Designing a minibinder against the ribonuclease P protein component from Synergistales

Target sequence: MPDYGVTLKKRWQFDLIFRTGLRVQGELVRLLFLRHGEDLLVGYAVGKRQGKAHVRNRGRRVLREAFRRLLPWVTPGVSLVFSLKDRALNASAVDVYHDMARLMERKGLLAENWEGPDWSSPAPPTLPRAAWENAHGRP

Starting binder sequence: SFEELLRLLVGRVVLTIIKLADAADRARSGAYTPEQAGERAREVLRRFPEHVEQFERDWDAEAAQ

In silico complex, binder last:
């Protein structure tokens, strides 16, 4: 099965992307991204100051659920870090998804055939071959 | 622009660092044998001269405008 993204898990990876990447915000989501032209890496960050472990785990789960619905449309060659604003810690995955999609559209991170957000029936397109190969690239 | 080219190069360096560290971590955890980790590291490094050559071409093209 194709793996369309590598999940960033280590704090130093987030810190490095934070120091070298670009930051944008929506109403609920903060996005940090870094273009590099190959592969797709993604991370989900909810800071310790935002809550206890169960709050942070739920926040990351919501971000991951939202992003997985966008993943088939994501243009490769970028590292992405998503986080939730404090006001979004209790937001639904649907609302997070729509805000995330808006941010990614605004920054040109979605494929040309993206038809807009559709939470109910996200039909994944065939990902570009380079994105598929990079996602499956040997660790 | 020249700035965009430099930012892309920064991104490639960051990605290279992440990939090499990942290979080292997998060797330590046992997910890779030492031979597999070495092969992965060489693959990652082999691509970097191509990035440098592309950067130089893109830089020269930008400067000629």
């Amino acid at each position: 099965m194709p793996d369309y993204g590598v999940t960033l898990k280590k704090r130093w990876q987030f810190d490095l992307i934070f120091r070298t990447g670009l930051r944008v915000q929506g109403e609920l989501v903060r996005l940090l991204f870094l273009r590099h032209g190959e592969d797709l890496l993604v991370g989900y960050a909810v800071g310790k100051r935002q809550g206890k472990a169960h709050v942070r785990n739920r926040g990351r789960r919501v971000l991951r659920e939202a992003f997985r619905r966008l993943l088939p449309w994501v243009t490769p060659g970028v590292s992405l870090v998503f986080s939730l604003k404090d006001r979004a810690l209790n937001a639904s995955a649907v609302d997070v998804y729509h805000d995330m999609a808006r941010l990614m559209e605004r920054k040109g991170l979605l494929a040309e055939n993206w038809e807009g957000p559709d939470w109910s029936s996200p039909a994944p397109p065939t990902l570009p071959r380079a994105a598929w190969e990079n996602a499956h690239g040997r660790p | 622009s020249f700035e965009e080219l430099l930012r892309l190069l920064v991104g490639r360096v960051v990605l290279t660092i992440i990939k090499l560290a990942d290979a080292a971590d997998r060797a330590r955890s046992g997910a890779y044998t030492p031979e597999q980790a070495g092969e992965r590291a060489r693959e990652v490094l082999r691509r970097f001269p191509e990035h440098v050559e592309q950067f130089e071409r893109d830089w020269d093209a930008e400067a000629a405008q």

All structures and binding effects described here come from computation, not measurement.

1. Problem: Determine whether predicted binding rises after the binder mutations R7K, L15A and I17V. Solution: No, it falls, and the starting design remains the parent. In the parent's first helix, L15 rests against target H36, E38 and L41, I17 meets target W12, and R7 grazes target L22 and R35. The candidate cannot be placed reliably on the target. Shrinking the hydrophobic side chains plausibly costs packing, but no single mutation can be blamed.

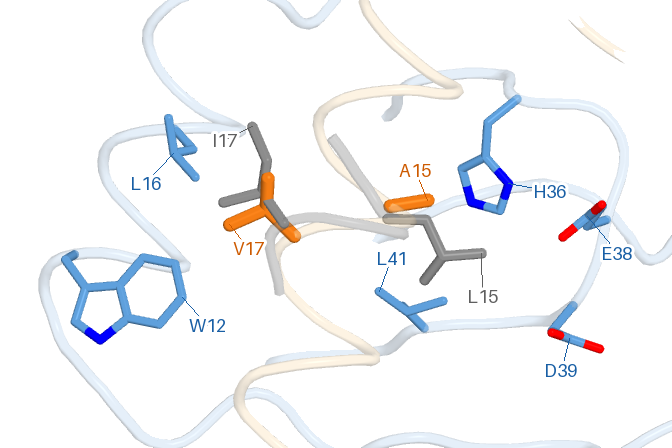
L15A and I17V near target W12, L16, H36, E38 and L41, with old side chains gray, new ones orange and target residues blue. The close-ups each come from a single predicted structure, whose polar contacts are dashed; the text goes by what most predictions agree on, which may be fewer bonds.

2. Problem: Can R26E be regarded as beneficial for engagement of the target? Solution: No, it is predicted to be inconsequential, and the parent is kept. Neither arginine nor glutamate at this first-helix position holds a lasting contact with the target, which probably explains why reversing the charge matters so little.

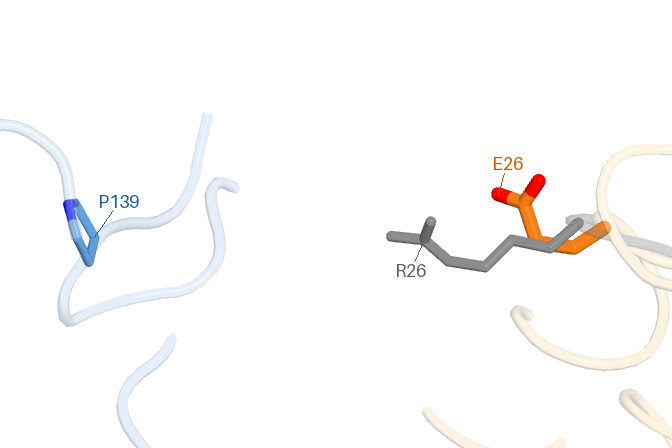
R26E on the binder, shown with target P139.

3. Problem: Rank the candidate carrying V14L, L15I and D22N against the parent: which binds more strongly? Solution: The parent is predicted to, so it stays. Its V14 sits against target L16, T20 and L34, and its L15 against target H36, E38 and L41, while D22 has no regular partner. The candidate yields no dependable model of the complex. Positions 14 and 15 remain hydrophobic, so side-chain shape may matter there, although an effect of D22N cannot be excluded.

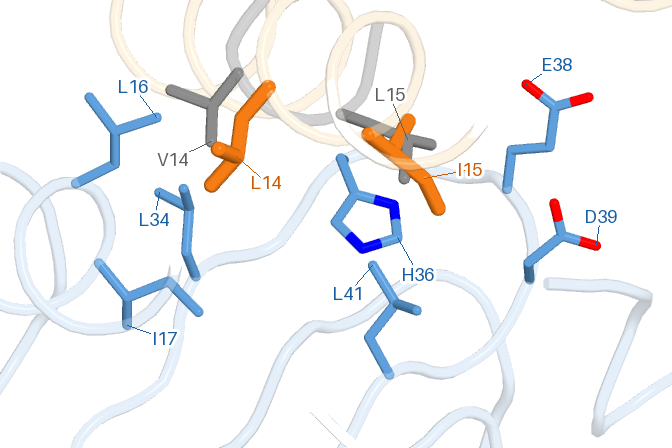
V14L and L15I among target L16, L34, H36, E38 and L41.

4. Problem: Should Y32E go into the affinity-maturation round? Solution: It is optional, since computed binding seems unaffected, and it is not carried forward. Binder position 32 lies in the loop between the helices, where neither the aromatic ring nor the acid engages the target consistently.

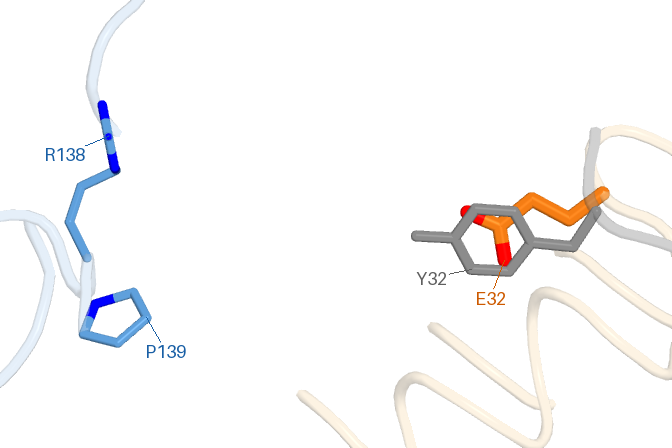
Y32E on the binder, shown with target R138 and P139.

5. Problem: Will R12H let the binder engage the target more strongly? Solution: No, less strongly by prediction, so R12 stays. This first-helix arginine lies along target H36 and forms a hydrogen bond to its backbone. Histidine is shorter and usually neutral, so it may be unable to make that bond, though the candidate's placement is too uncertain to confirm this.

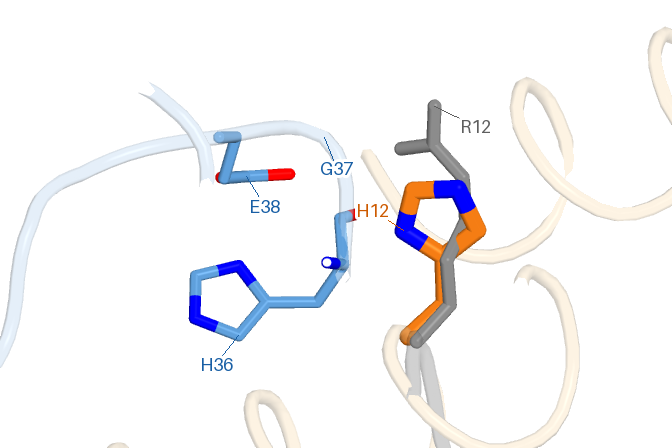
R12H beside target H36, G37 and E38.

6. Problem: Determine whether predicted binding rises after R7N. Solution: Yes, it rises, and this candidate becomes the parent. Binder R7 only brushes target L22 and R35, and N7 brushes the same residues along with L34. Such faint contacts do not explain the gain. One possibility is that a compact, neutral amide sits more comfortably beside the positive target R35 than another arginine does.

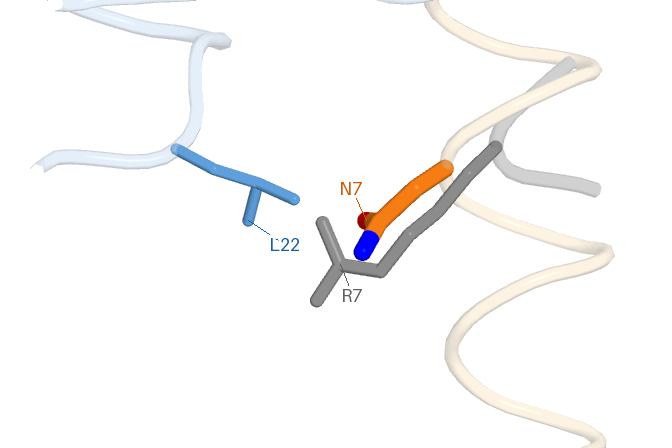
R7N beside target L22.

7. Problem: Can L8M, A21L and Y32V together be regarded as beneficial for engagement of the target? Solution: No, they are predicted to be highly detrimental and are dropped. In the parent, binder L8 leans on target R35 and H36, A21 on target W12, and the loop residue Y32 now on target P139. No trustworthy bound arrangement emerges for the candidate. Leucine may be too bulky where alanine meets the tryptophan, but either of the other mutations could contribute.

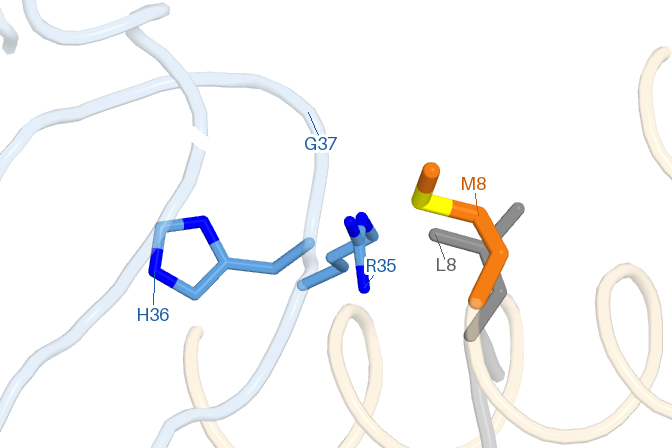
L8M beside target R35, H36 and G37.

8. Problem: Rank the candidate carrying A23V, G38A and A63E against the parent: which binds more strongly? Solution: The candidate appears stronger in the prediction and becomes the parent. Binder position 23 in the first helix and positions 38 and 63 in the second have no persistent target contact before or after, though binder N7 now settles against target L22. The benefit is presumably indirect. Alanine favors a helix more than glycine does and might steady the fold, but the credit belongs to the set.

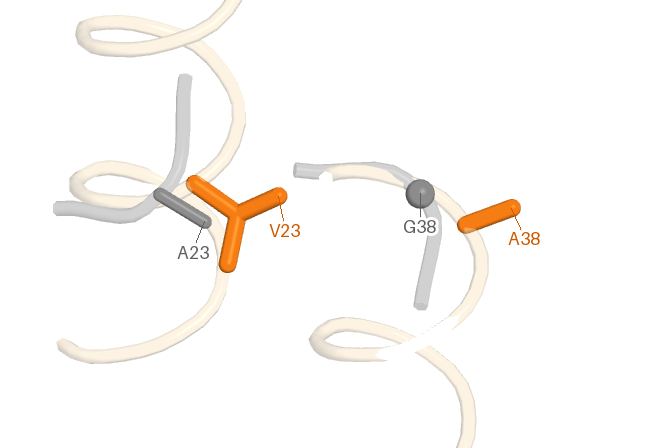
A23V and G38A on the binder, with no target residue near enough to draw.

9. Problem: Should N7M go into the affinity-maturation round? Solution: No, it seems to undermine modelled binding severely, and N7 is retained. The asparagine's packing against target L22 gives way to glancing contacts between methionine and target T20 and R35. A new contact between binder I18 and target I17 does not compensate. With both methionine and arginine faring worse, this site appears to prefer a short polar side chain to a long flexible one.

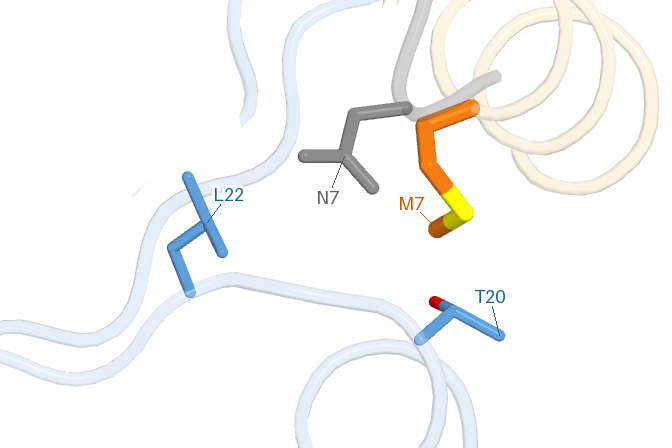
N7M near target T20 and L22.

10. Problem: Will K19S with D22N let the binder engage the target more strongly? Solution: No, it is expected to bind far less strongly, and the parent stands. Binder K19 forms salt bridges with target E38 and D39, which a short, uncharged serine cannot do, whereas binder D22 has no stable contact. Lost charge pairing is the likelier cause, but the candidate has no reliable bound structure and K19S is not tested alone.

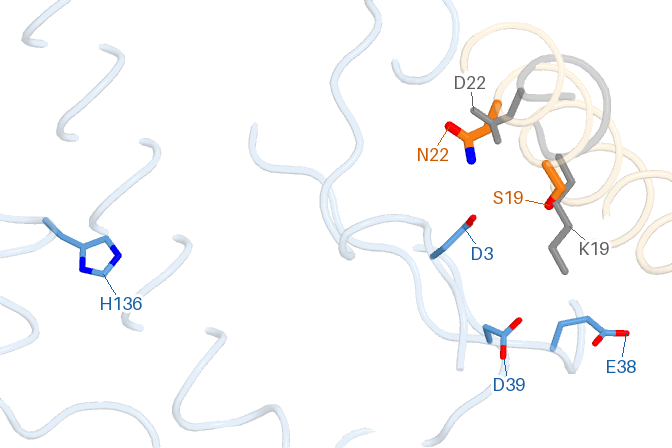
K19S and D22N with target D3, E38, D39 and H136.

11. Problem: Determine whether predicted binding rises after R12W and I18F. Solution: Yes, it rises, and both pass into the new parent. Binder I18 contacts target W12 and L41; the larger phenylalanine keeps these and also reaches target L8, Q13 and I17. At binder position 12, tryptophan lies against target H36 and E38 but gives up the backbone hydrogen bond to H36. Fuller packing at position 18 is a plausible source of the gain, though this candidate alone cannot separate the mutations.

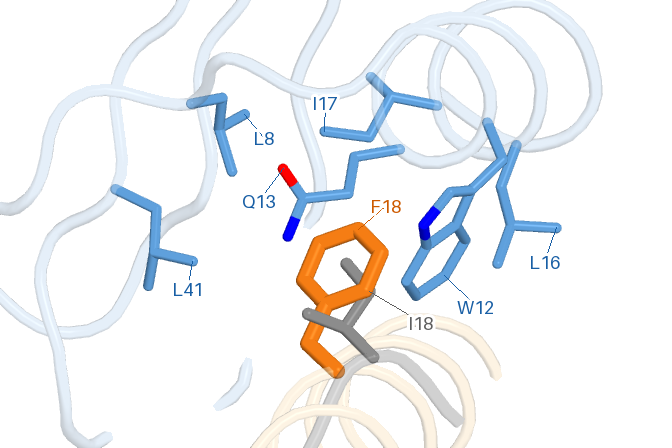
I18F among target L8, W12, Q13, L16, I17 and L41.

12. Problem: Can the binder reversion W12R be regarded as beneficial for engagement of the target? Solution: Yes, it is predicted to be beneficial, and the parent now combines R12 with F18. Arginine gives up tryptophan's contact with target E38 but restores the hydrogen bond to the H36 backbone, which seems worth more. This candidate also differs from candidate 8 only by I18F, so the preceding gain can be assigned to phenylalanine, whose benefit masks the cost of R12W in candidate 11.

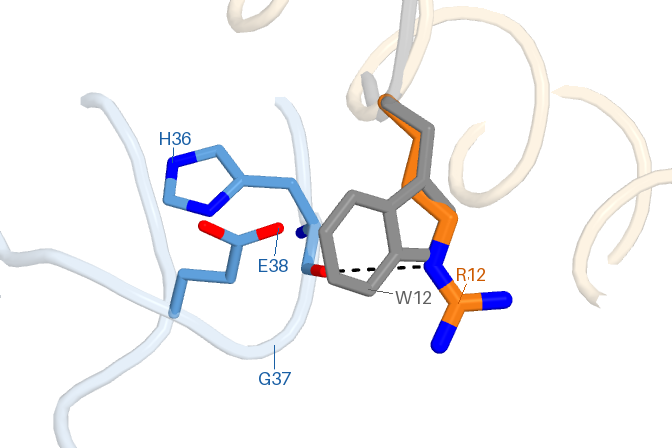
Binder W12R beside target H36, G37 and E38.

13. Problem: Rank the candidate carrying V10T, P49E and H51F against the parent: which binds more strongly? Solution: The parent has the stronger computed binding and is kept. Threonine at binder position 10 preserves valine's contacts with target T20 and L34. In the second helix, position 49 stays unengaged and H51F removes a marginal contact with target E38. Binder R12 and R47 gain contacts with that glutamate, while binder E3 leaves target L22. These mixed changes give no clear cause, though burying threonine's hydroxyl could be costly.

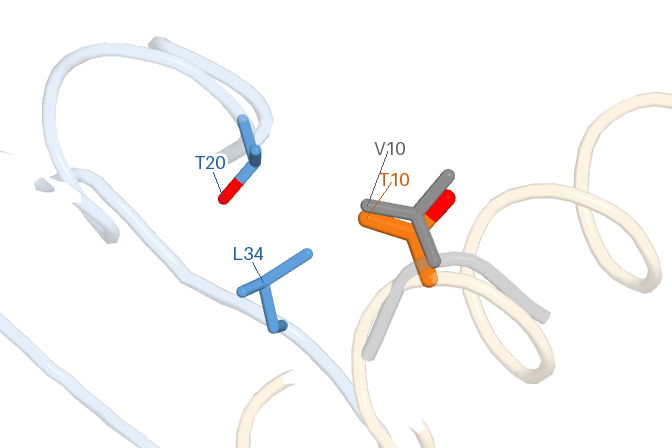
V10T beside target T20 and L34.

14. Problem: Should N7R, V10I and I17Q go into the affinity-maturation round? Solution: No, together they seem to undermine predicted binding badly, and none is adopted. In this parent, N7 nestles against target L22 and L34 and hydrogen bonds to the backbone of target F33 and R35, whereas arginine merely skims the area. Binder position 10 loses target L34 while keeping T20, and position 17 loses target L16 while keeping W12. The missing hydrogen bonds and thinner hydrophobic packing may both contribute.

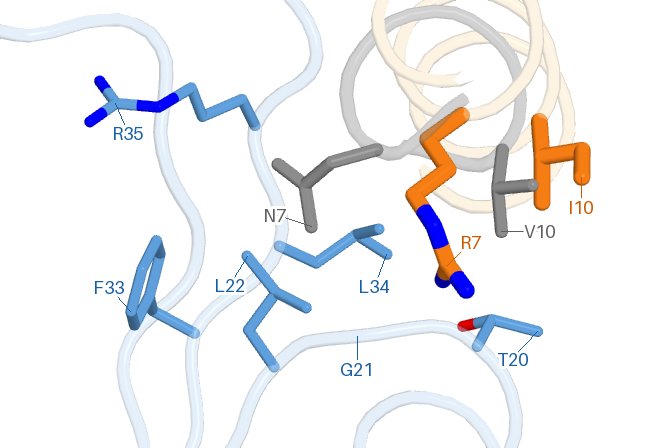
N7R and V10I with target T20, L22, F33, L34 and R35.

15. Problem: Will F18S, A21L and D25Y let the binder engage the target more strongly? Solution: No, much less strongly in the model, so the parent is unchanged. Of the broad patch that binder F18 covers, serine retains only target W12. Binder L21 still meets that tryptophan, as A21 does, but binder I17 loses it, and D25Y removes the salt bridge to target K10. Both packing and charge pairing suffer, which probably accounts for the size of the drop.

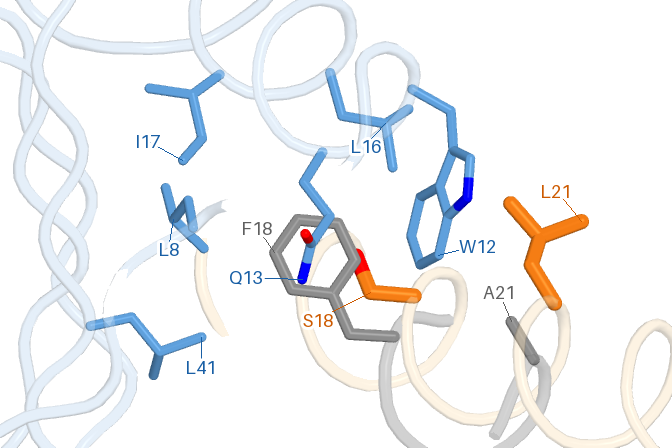
F18S and A21L among target L8, W12, Q13, I17 and L41.

16. Problem: Determine whether predicted binding rises after R12A and I17M. Solution: No, it falls sharply, and both are discarded. Alanine at binder position 12 loses the hydrogen bond to the target H36 backbone and only grazes target R35 and H36. Methionine at position 17 keeps target L16 but loses W12. A new salt bridge from binder R47 to target E38 does not offset this. The result fits the earlier preference for R12, although I17M may share the blame.

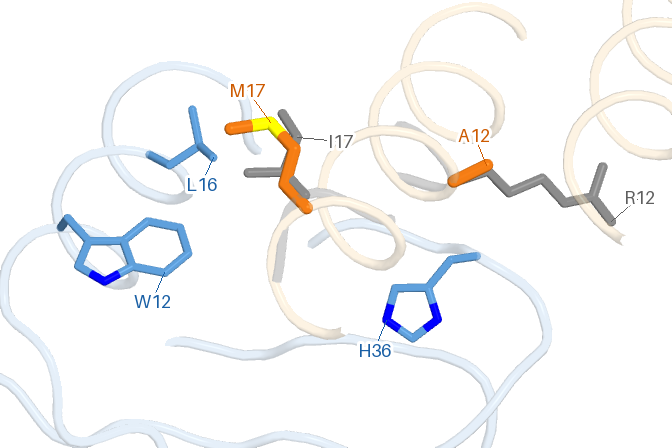
R12A and I17M with target W12, L16 and H36.

17. Problem: Can F18N be regarded as beneficial for engagement of the target? Solution: No, it is predicted to be severely detrimental, and F18 stays. The parent's ring sits among target L8, W12, Q13, I17 and L41, while the candidate finds no convincing position on the target. Phenylalanine outperforms both isoleucine and asparagine here, suggesting that this mostly nonpolar patch rewards a large hydrophobic surface that a small amide cannot supply.

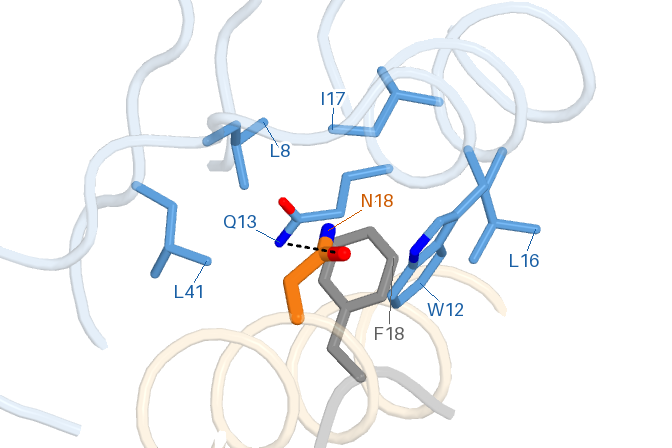
F18N among target L8, W12, Q13, L16, I17 and L41.

18. Problem: Rank the candidate carrying N7R, P49E and D60E against the parent: which binds more strongly? Solution: The parent is predicted to bind far more strongly and is retained. Binder positions 49 and 60 have no consistent target partner either way. Arginine at position 7 again lacks the hydrogen bonds to the backbone of target F33 and R35. The binder also shifts: its E3 leaves target L22 and its V10 leaves target L34, while its V14 gains target T20 and its R47 pairs with target E38. Given candidate 6, N7R is the leading suspect, though it is not isolated here.

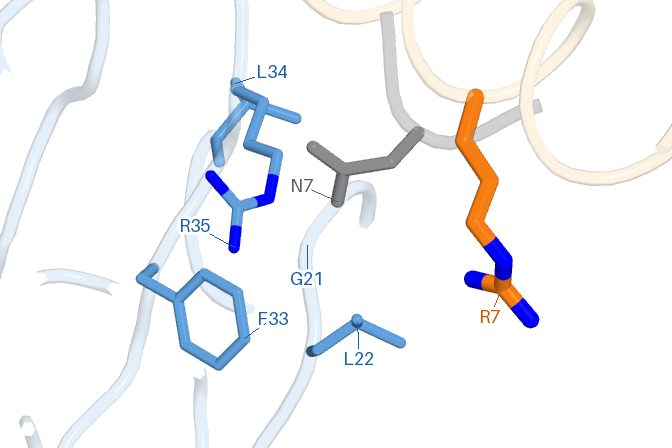
N7R with target G21, L22, F33, L34 and R35.

The best design overall is candidate 12, which carries R7N, I18F, A23V, G38A and A63E and is predicted to bind far better than the starting design.

Final binder sequence: SFEELLNLLVGRVVLTIFKLADVADRARSGAYTPEQAAERAREVLRRFPEHVEQFERDWDAEEAQ

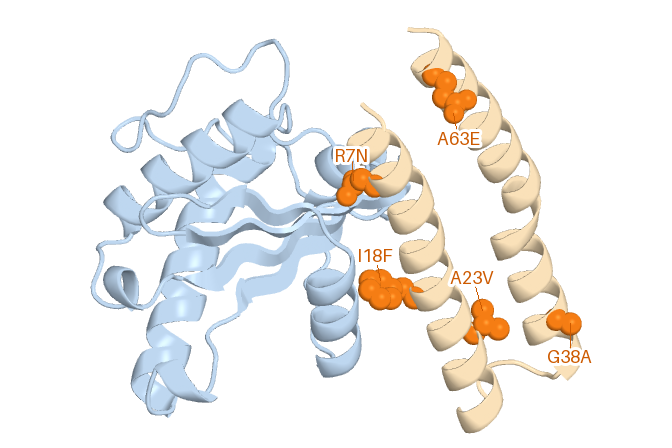
The final complex, with the target pale blue, the binder pale orange and the side chains that differ from the start as orange spheres.

For this target, the predictions favor an interface carried by the binder's first helix. The clearest preferences are phenylalanine at position 18, covering target L8, W12, Q13, I17 and L41; asparagine at position 7, bonding to the backbone of target F33 and R35; and arginine at position 12, bonding to the backbone of target H36.

Around these, the predictions favor keeping the binder's aliphatic residues: L8 against target R35 and H36, V10 and V14 around target L34, L15 by target H36 and L41, and I17 and the small A21 against target W12. They also favor complementary charges, with binder K19 facing target E38 and binder D25 facing target K10. These preferences rest on grouped mutations and are less certain individually, as is the benefit of binder V23, A38 and E63 outside the interface.

The changes to avoid, as modelled, are small polar residues at binder position 18, long side chains at position 7 and replacements for R12 that forfeit its hydrogen bond. Combinations that reshape the aliphatic face or remove the salt bridges to the target are also disfavored.